The binder covers a mostly helical surface of an HPF/RaiA family ribosome-associated protein from Hydrogenophaga. Hydrophobic side chains lie in the middle of this surface, with arginines along one edge and acidic residues along another.

Target: MQVLFKSMNPDARDISGWAHERVRFVMRRLAPRLSRTTVQLQDLDGLRHGIDKRCTVEVVSQDGQRVIAKAQARDWKAALVLALDKCIEALKRTTAKRRVRQKLPAAALALGE

Starting antibody Fv, heavy and light chains: VH: EVQLVESGGGLVQPKGSLKLSCAASGFTFSTYDMNWVRQAPGKGLEWVARIDSKSSKYVTYYADSVKDRFTISRDDSQSMLYLQMNNLKTEDTAMYYCVRSNEDYWGQGTSVTVSS VL: DIQMTQSPASLSASVGETVTITCRASGNIAIFFAWFQQKQGKSPQLLVYNARYLMDGVPSRFSGSGSGTQYSLKINSLQPEDFGSYYCQHYYSVPWTFGGGTKLEIK

A model of the two together, with the target as the first chain:
Amino acid sequence: MQVLFKSMNPDARDISGWAHERVRFVMRRLAPRLSRTTVQLQDLDGLRHGIDKRCTVEVVSQDGQRVIAKAQARDWKAALVLALDKCIEALKRTTAKRRVRQKLPAAALALGE
Amino acid sequence: EVQLVESGGGLVQPKGSLKLSCAASGFTFSTYDMNWVRQAPGKGLEWVARIDSKSSKYVTYYADSVKDRFTISRDDSQSMLYLQMNNLKTEDTAMYYCVRSNEDYWGQGTSVTVSS
Amino acid sequence: DIQMTQSPASLSASVGETVTITCRASGNIAIFFAWFQQKQGKSPQLLVYNARYLMDGVPSRFSGSGSGTQYSLKINSLQPEDFGSYYCQHYYSVPWTFGGGTKLEIK
Repeated sequence: MQVLFKSMNPDARDISGWAHERVRFVMRRLAPRLSRTTVQLQDLDGLRHGIDKRCTVEVVSQDGQRVIAKAQARDWKAALVLALDKCIEALKRTTAKRRVRQKLPAAALALGE
Repeated sequence: EVQLVESGGGLVQPKGSLKLSCAASGFTFSTYDMNWVRQAPGKGLEWVARIDSKSSKYVTYYADSVKDRFTISRDDSQSMLYLQMNNLKTEDTAMYYCVRSNEDYWGQGTSVTVSS
Repeated sequence: DIQMTQSPASLSASVGETVTITCRASGNIAIFFAWFQQKQGKSPQLLVYNARYLMDGVPSRFSGSGSGTQYSLKINSLQPEDFGSYYCQHYYSVPWTFGGGTKLEIK
């Protein structure tokens, strides 16, 4: 799984090493089935009094399917963690639909609960 | 294989000083935040200090119980984490663990006893 | 500072039983929450991260749940190897704090 860091904000560049390792840790069980995870960090205009950091996570599976999840928080690390959680939930729903339709083995869907 | 090996513990008198070390291997040390966590005999876990990775500017954080007495530091070129402990008190008696970020790997610990 | 109130402090149960350990945070920590197991004489080991995700090698009889301020660890069909101490931790903001621990004794 390739991990790409896509940020236009200088502050977000400071956490890129941590963010890379956090994504690999959290996504480790899915990684064999994923081709790319792209992380985008944005500082929001219009300011919501301290909840002004957005993380967008796009995941592309080996078969070309895409999942996108977004979260906002007071800081970059929190925004990333919340976005990854949403992304994993979305991937679980997509995998569950395929398993029902394609009758995939349960072991192939072994995500951490 | 990820390994964290603490050393430098021992018996020390109150108001004394001690420096703990943690040798890291099997991972890219410079990209991880690092922590010290301690456990007094028969007690629970207490977070002590943290130092951020290089990309997060090596910011340090301390528990109130050790602030101004303990200093966390790191040497990324040697993959080493340190804890300088000054003005030690009997309540600092504990097993001290080196812990990397995501808390997925802990060292075996090094024992510190502060006793007159 | 956010405090973690863990209960019970100790728990005795038979093999095959189901137990639940709880932690309450004094403020909202979203899902920035972990469970650790410490077997006697060993270092703590991460069991559950982000409230509900199991670490590699953790049996599926373990499950974590919760959000906001309330969290639980459930262990179905207790096995002899589940004996030990369990700690919760939040990592939402500094200082990071642990719960007081739960000693699980199996008989």

All structures and outcomes here are computed, and none has been checked by experiment. Numbering runs sequentially along each chain. Binder residues are marked heavy or light, and unmarked residues belong to the target. Each step is compared with the baseline, the best design so far.

Q: Heavy Ser56, in CDR-H2, grazes Asp14 and Ile15. What does heavy Ser56His do?

A: Predicted affinity is much lower, and the starting design remains the baseline. No reliable pose emerges, perhaps because the ring needs more room than serine.

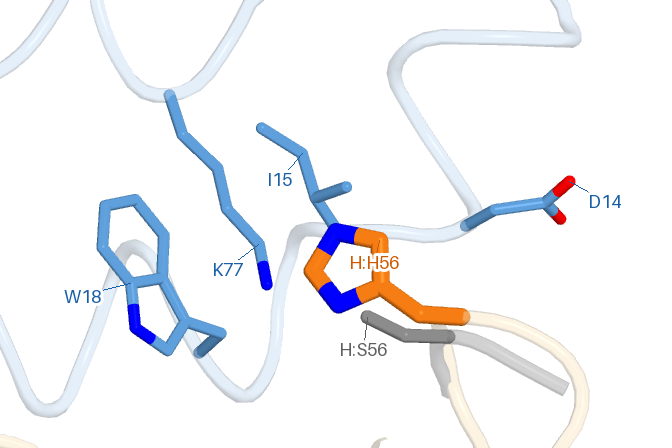
Heavy Ser56His (old side chain gray, new orange) is overlaid on the baseline pose near target Asp14 and Ile15 (blue). Each close-up shows one of several predicted models, with close polar atoms joined by dashes; only those that persist from model to model count as bonds in the text.

Q: In CDR-L2, light Tyr53 hydrogen-bonds to Asp85 and rests against Ile88, while the light Leu54 backbone bonds to Arg29. What follows from light Tyr53Arg with Leu54Gly?

A: Predicted binding is stronger, and both swaps enter the baseline. Light Arg53 forms salt bridges with Asp85 and Glu89 and still meets Ile88, while light Gly54 keeps the backbone bond. Charge pairing probably helps, although this step cannot separate the swaps.

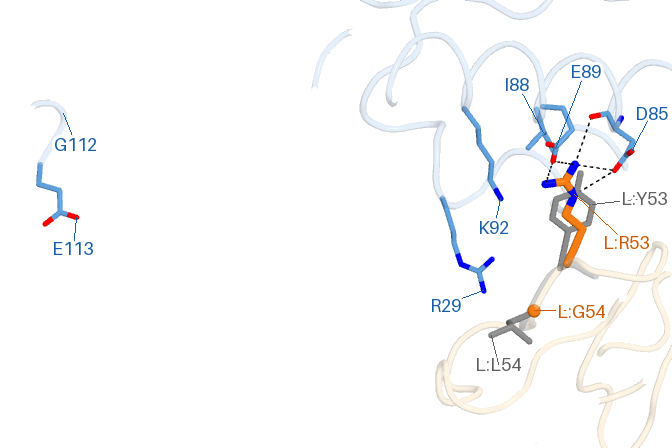
Light Tyr53Arg and Leu54Gly are shown with Arg29, Asp85, Ile88 and Glu89.

Q: Light Ala30, in CDR-L1, has no consistent target contact. How does light Ala30Lys fare?

A: It brings a large predicted gain and is carried forward. The lysine only brushes Gln72, which hardly explains the gain. Elsewhere, the heavy chain picks up contacts with Asp14, Trp18 and Lys77 and drops some with Gly17 and Glu21.

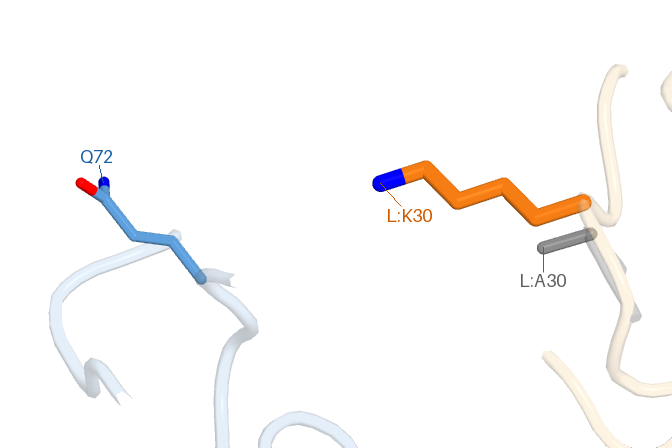
Light Ala30Lys is shown with Gln72.

Q: Light Arg53 pairs with Asp85 and Glu89 and bonds to the Glu113 backbone. What about the reversion light Arg53Tyr?

A: Predicted affinity is far lower, so arginine stays. Tyrosine hydrogen-bonds to both Asp85 and Glu89, but the pose shifts. Neutral bonds seem a poor substitute for salt bridges here.

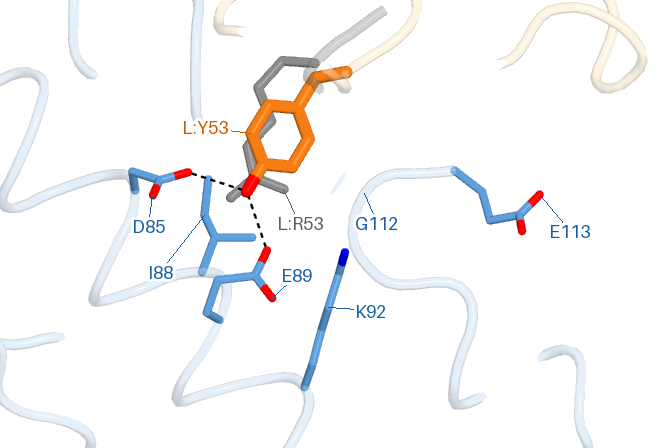
Light Arg53Tyr is shown with Asp85, Ile88 and Glu89.

Q: Light Asp56, in CDR-L2, forms salt bridges with Arg28 and Arg29. What happens with light Asp56Met?

A: The swap is predicted to diminish binding sharply and is dropped. Methionine still lies against Arg28 but cannot pair with either charge, which likely outweighs the hydrogen bonds gained elsewhere.

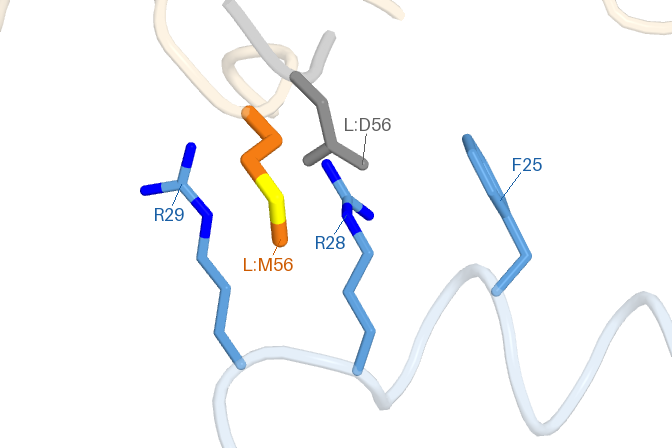
Light Asp56Met is shown with Phe25, Arg28 and Arg29.

Q: Besides its salt bridges, light Arg53 leans on Ile88. What does light Arg53Asn do?

A: The predicted effect is strongly negative, and the baseline stands. The variant has no dependable pose. Asparagine presumably lacks both the reach and the charge for this acidic patch.

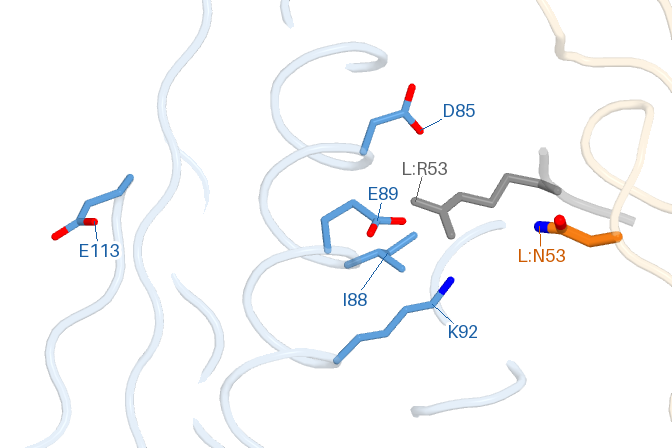
Light Arg53Asn is shown with Asp85, Ile88 and Glu89.

Q: Light Asn50, in CDR-L2, makes faint contact with Arg22 and Val81. How does light Asn50Trp compare?

A: Predicted binding is much weaker, so asparagine is retained. No convincing pose is found, suggesting that faint contact need not mean room for an indole.

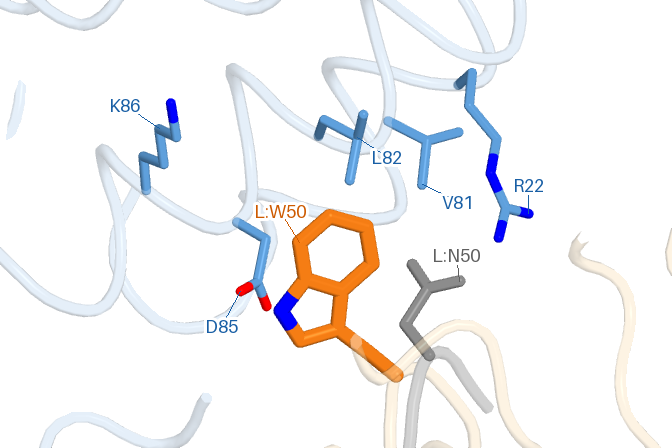
Light Asn50Trp is overlaid on the baseline pose near Arg22 and Val81.

Q: Heavy Asn102, in CDR-H3, rests against Arg22, and light Arg53 bridges Asp85 and Glu89. What comes of heavy Asn102Val with light Arg53Trp?

A: The pair gives a large predicted loss and is discarded. The pose is uncertain. Removing the positive charge could be enough to explain this, so the valine's own effect is unknown.

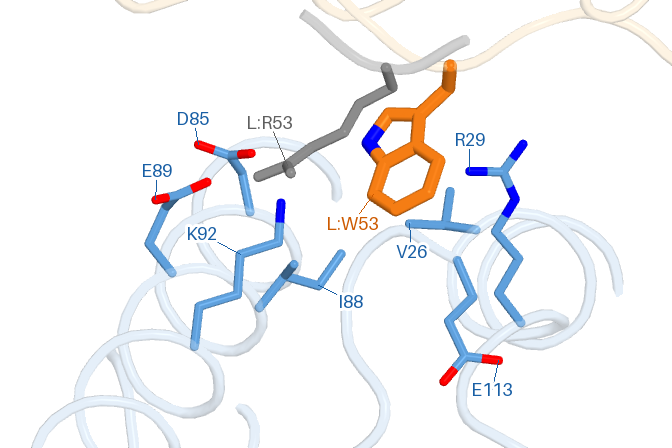
Light Arg53Trp is shown with Asp85, Ile88 and Glu89.

Q: Light Tyr49, a framework residue, sits against Phe25 and hydrogen-bonds to Arg28. What is the effect of light Tyr49Glu?

A: Predicted affinity is much lower, and tyrosine stays. No trustworthy pose results. Glutamate could in principle pair with Arg28, but the aromatic contact with Phe25 probably matters more.

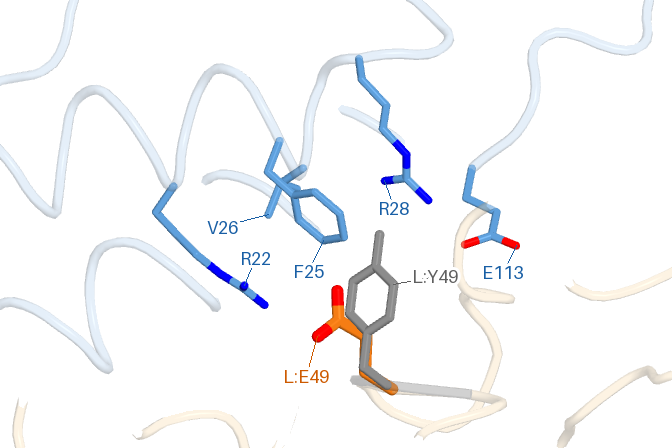
Light Tyr49Glu is overlaid on the baseline pose near Phe25 and Arg28.

Q: Heavy Asp33, in CDR-H1, pairs with Lys77, and light Asp56 with Arg28 and Arg29. What follows from heavy Asp33Glu with light Asp56Tyr?

A: Together they are predicted to diminish binding greatly, and neither is kept. The antibody adopts another pose, with heavy Glu33 bridging Arg29 and Lys92 and light Tyr56 against Gly17, Trp18 and Glu21. Losing the original charge pairs may unseat it, though neither swap is isolated.

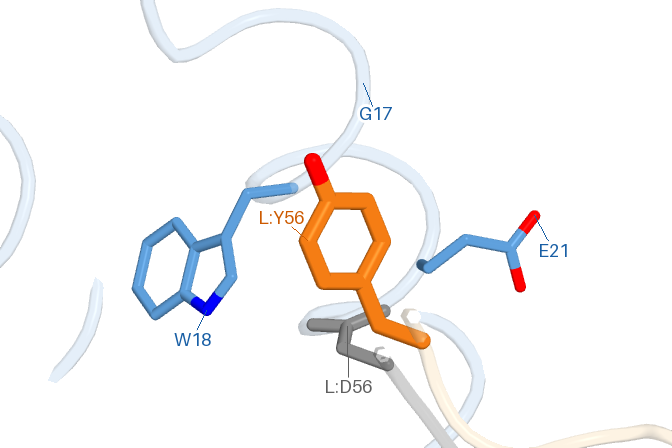
Light Asp56Tyr is shown near Gly17, Trp18 and Glu21, with the old binder overlaid on the new pose.

Q: Light Asp56 lies along Arg28 and pairs with both it and Arg29. How does light Asp56Trp fare?

A: A large predicted loss leaves the baseline as it is. The variant finds no reliable placement. Like methionine, tryptophan lacks the negative charge these arginines appear to favor.

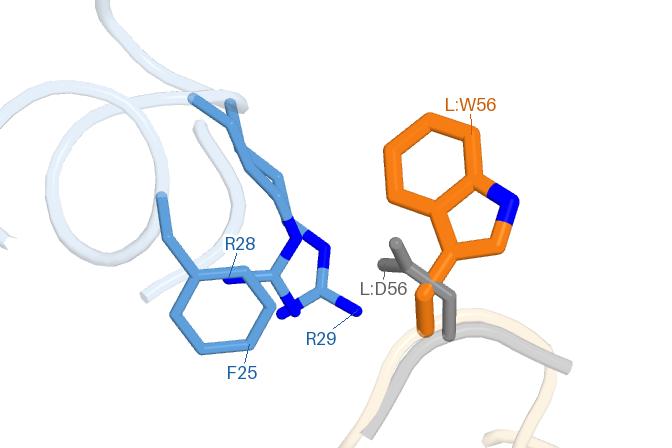
Light Asp56Trp is overlaid on the baseline pose near Arg28 and Arg29.

Q: Light Tyr49 contacts Phe25 and Arg28, while light Asn50 skims Arg22 and Val81. What about light Tyr49Asn with Asn50Val?

A: Predicted binding is far weaker, and both swaps are set aside. The pose cannot be assigned with confidence. Loss of the ring is again a plausible cause, but the valine may contribute.

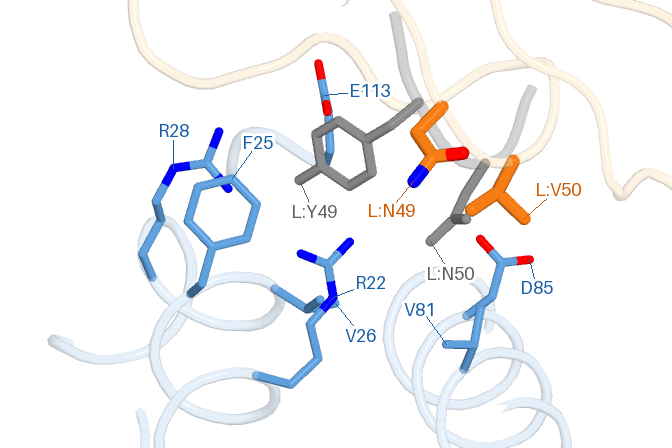
Light Tyr49Asn and Asn50Val are overlaid on the baseline pose near Arg22, Phe25, Arg28 and Val81.

Q: Light Gly54 bonds to Arg28 and Arg29 through its backbone. What does light Gly54Glu do?

A: Predicted affinity is about the same, so glycine stays. The backbone bonds survive and another forms with Glu113, whose like charge may cancel any benefit.

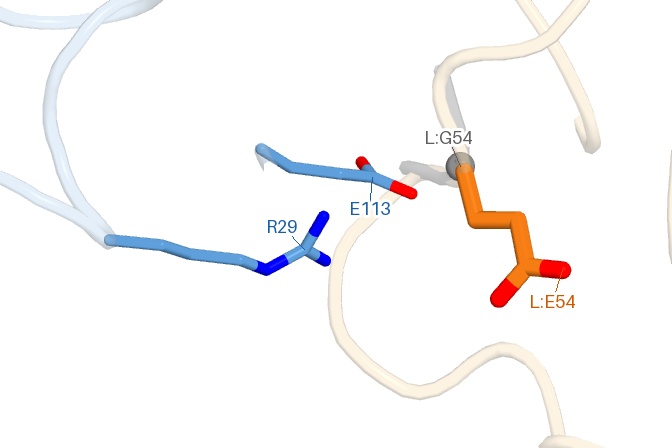
Light Gly54Glu is shown with Arg29 and Glu113.

Q: Light Arg53 pairs with Asp85 and Glu89 but also lies near the positive Lys92. What happens with light Arg53Glu?

A: The predicted effect is strongly negative, and the swap is rejected. No credible pose appears. Repulsion from the two acids probably overwhelms any attraction to Lys92.

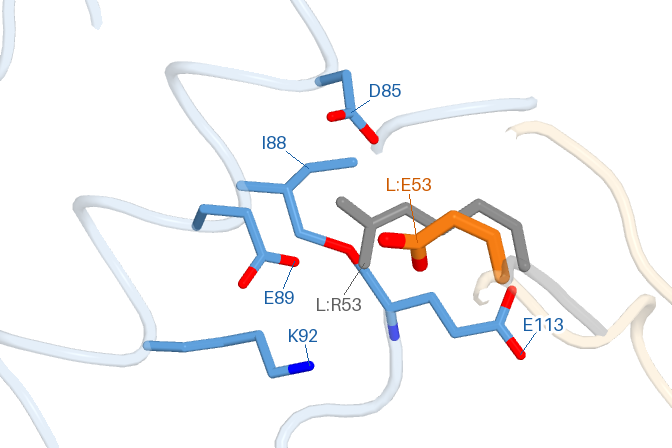
Light Arg53Glu is overlaid on the baseline pose near Asp85, Glu89 and Lys92.

Q: Light Gly54 reaches Arg28 and Arg29 by backbone alone. How does light Gly54Arg compare?

A: Predicted affinity is far lower, and the baseline holds. The pose is unresolved. Since glutamate fits, merely having a side chain is unlikely to be the problem, and positive charge near the two arginines may be.

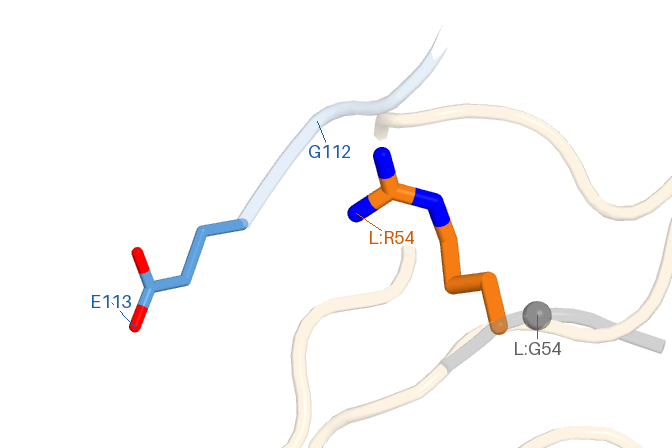
Light Gly54Arg is shown with Gly112 and Glu113.

Q: Light Tyr91, in CDR-L3, makes no lasting contact with the target. What comes of light Tyr91Trp?

A: It is predicted to boost binding and joins the baseline. The indole nestles against Trp18, Arg22 and Val81, probably filling space that tyrosine leaves open. Heavy Thr31 regains Glu21, while some heavy-chain contacts with Asp14, Trp18 and Lys77 lapse.

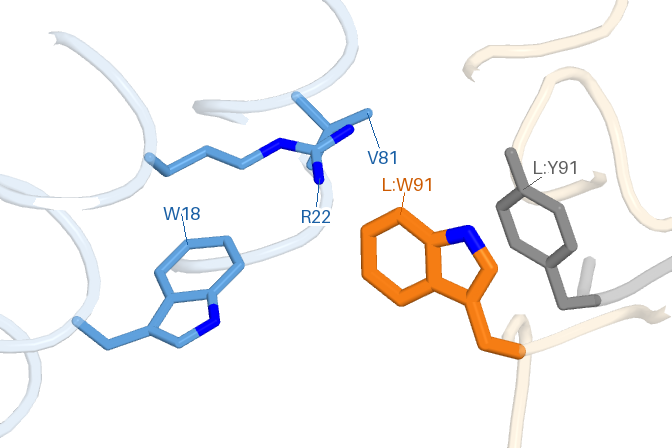
Light Tyr91Trp is shown with Trp18, Arg22 and Val81.

Q: Heavy Ser53, in CDR-H2, just grazes Trp18. What is the effect of heavy Ser53Gly?

A: The predicted effect is roughly neutral, and serine is kept. Glycine makes no consistent target contact, suggesting that the serine contributes little in this baseline.

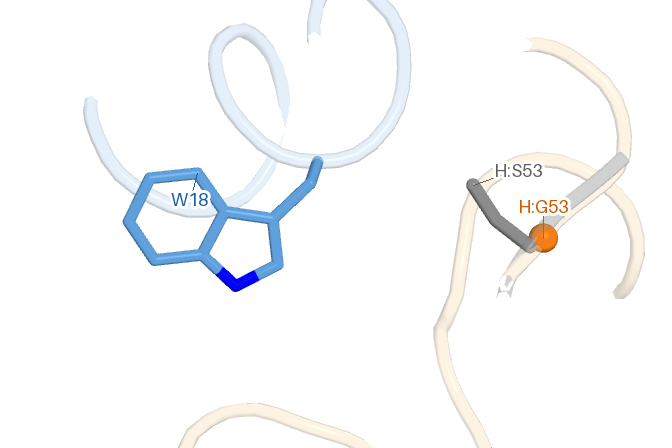
Heavy Ser53Gly is shown with Trp18.

The best design carries light Ala30Lys, Tyr53Arg, Leu54Gly and Tyr91Trp. Its interface is modelled with confidence, and its predicted binding is much stronger than the starting design's.

Final sequence: VH: EVQLVESGGGLVQPKGSLKLSCAASGFTFSTYDMNWVRQAPGKGLEWVARIDSKSSKYVTYYADSVKDRFTISRDDSQSMLYLQMNNLKTEDTAMYYCVRSNEDYWGQGTSVTVSS VL: DIQMTQSPASLSASVGETVTITCRASGNIKIFFAWFQQKQGKSPQLLVYNARRGMDGVPSRFSGSGSGTQYSLKINSLQPEDFGSYYCQHWYSVPWTFGGGTKLEIK

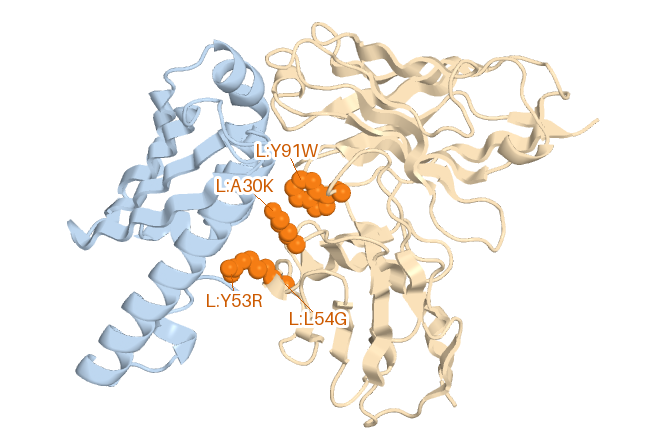
The final complex shows the target in pale blue, the binder in pale orange and the changed side chains as orange spheres.

On this target, the predictions favor opposite charges arranged around a hydrophobic center. CDR-L2 carries much of the interface, with light Arg52 and Arg53 facing Asp85 and Glu89, and light Asp56 facing Arg28 and Arg29. In the center, they favor an aromatic ring at light 49 against Phe25, and tryptophan at light 91 against Trp18, Arg22 and Val81. Light Ile31 and Phe32 cover Val81 and Leu82, as does, for Leu82, the favored light Lys30, though the reason for its benefit is unclear. Heavy Thr31, Tyr32, Asp33 and Asn102 add polar contacts with Glu21, Lys77 and Arg22.

The predictions disfavor removing the charge at light 53 or 56, replacing the ring at light 49 with a smaller polar group, putting arginine at light 54, and placing bulky rings at light 50 or heavy 56.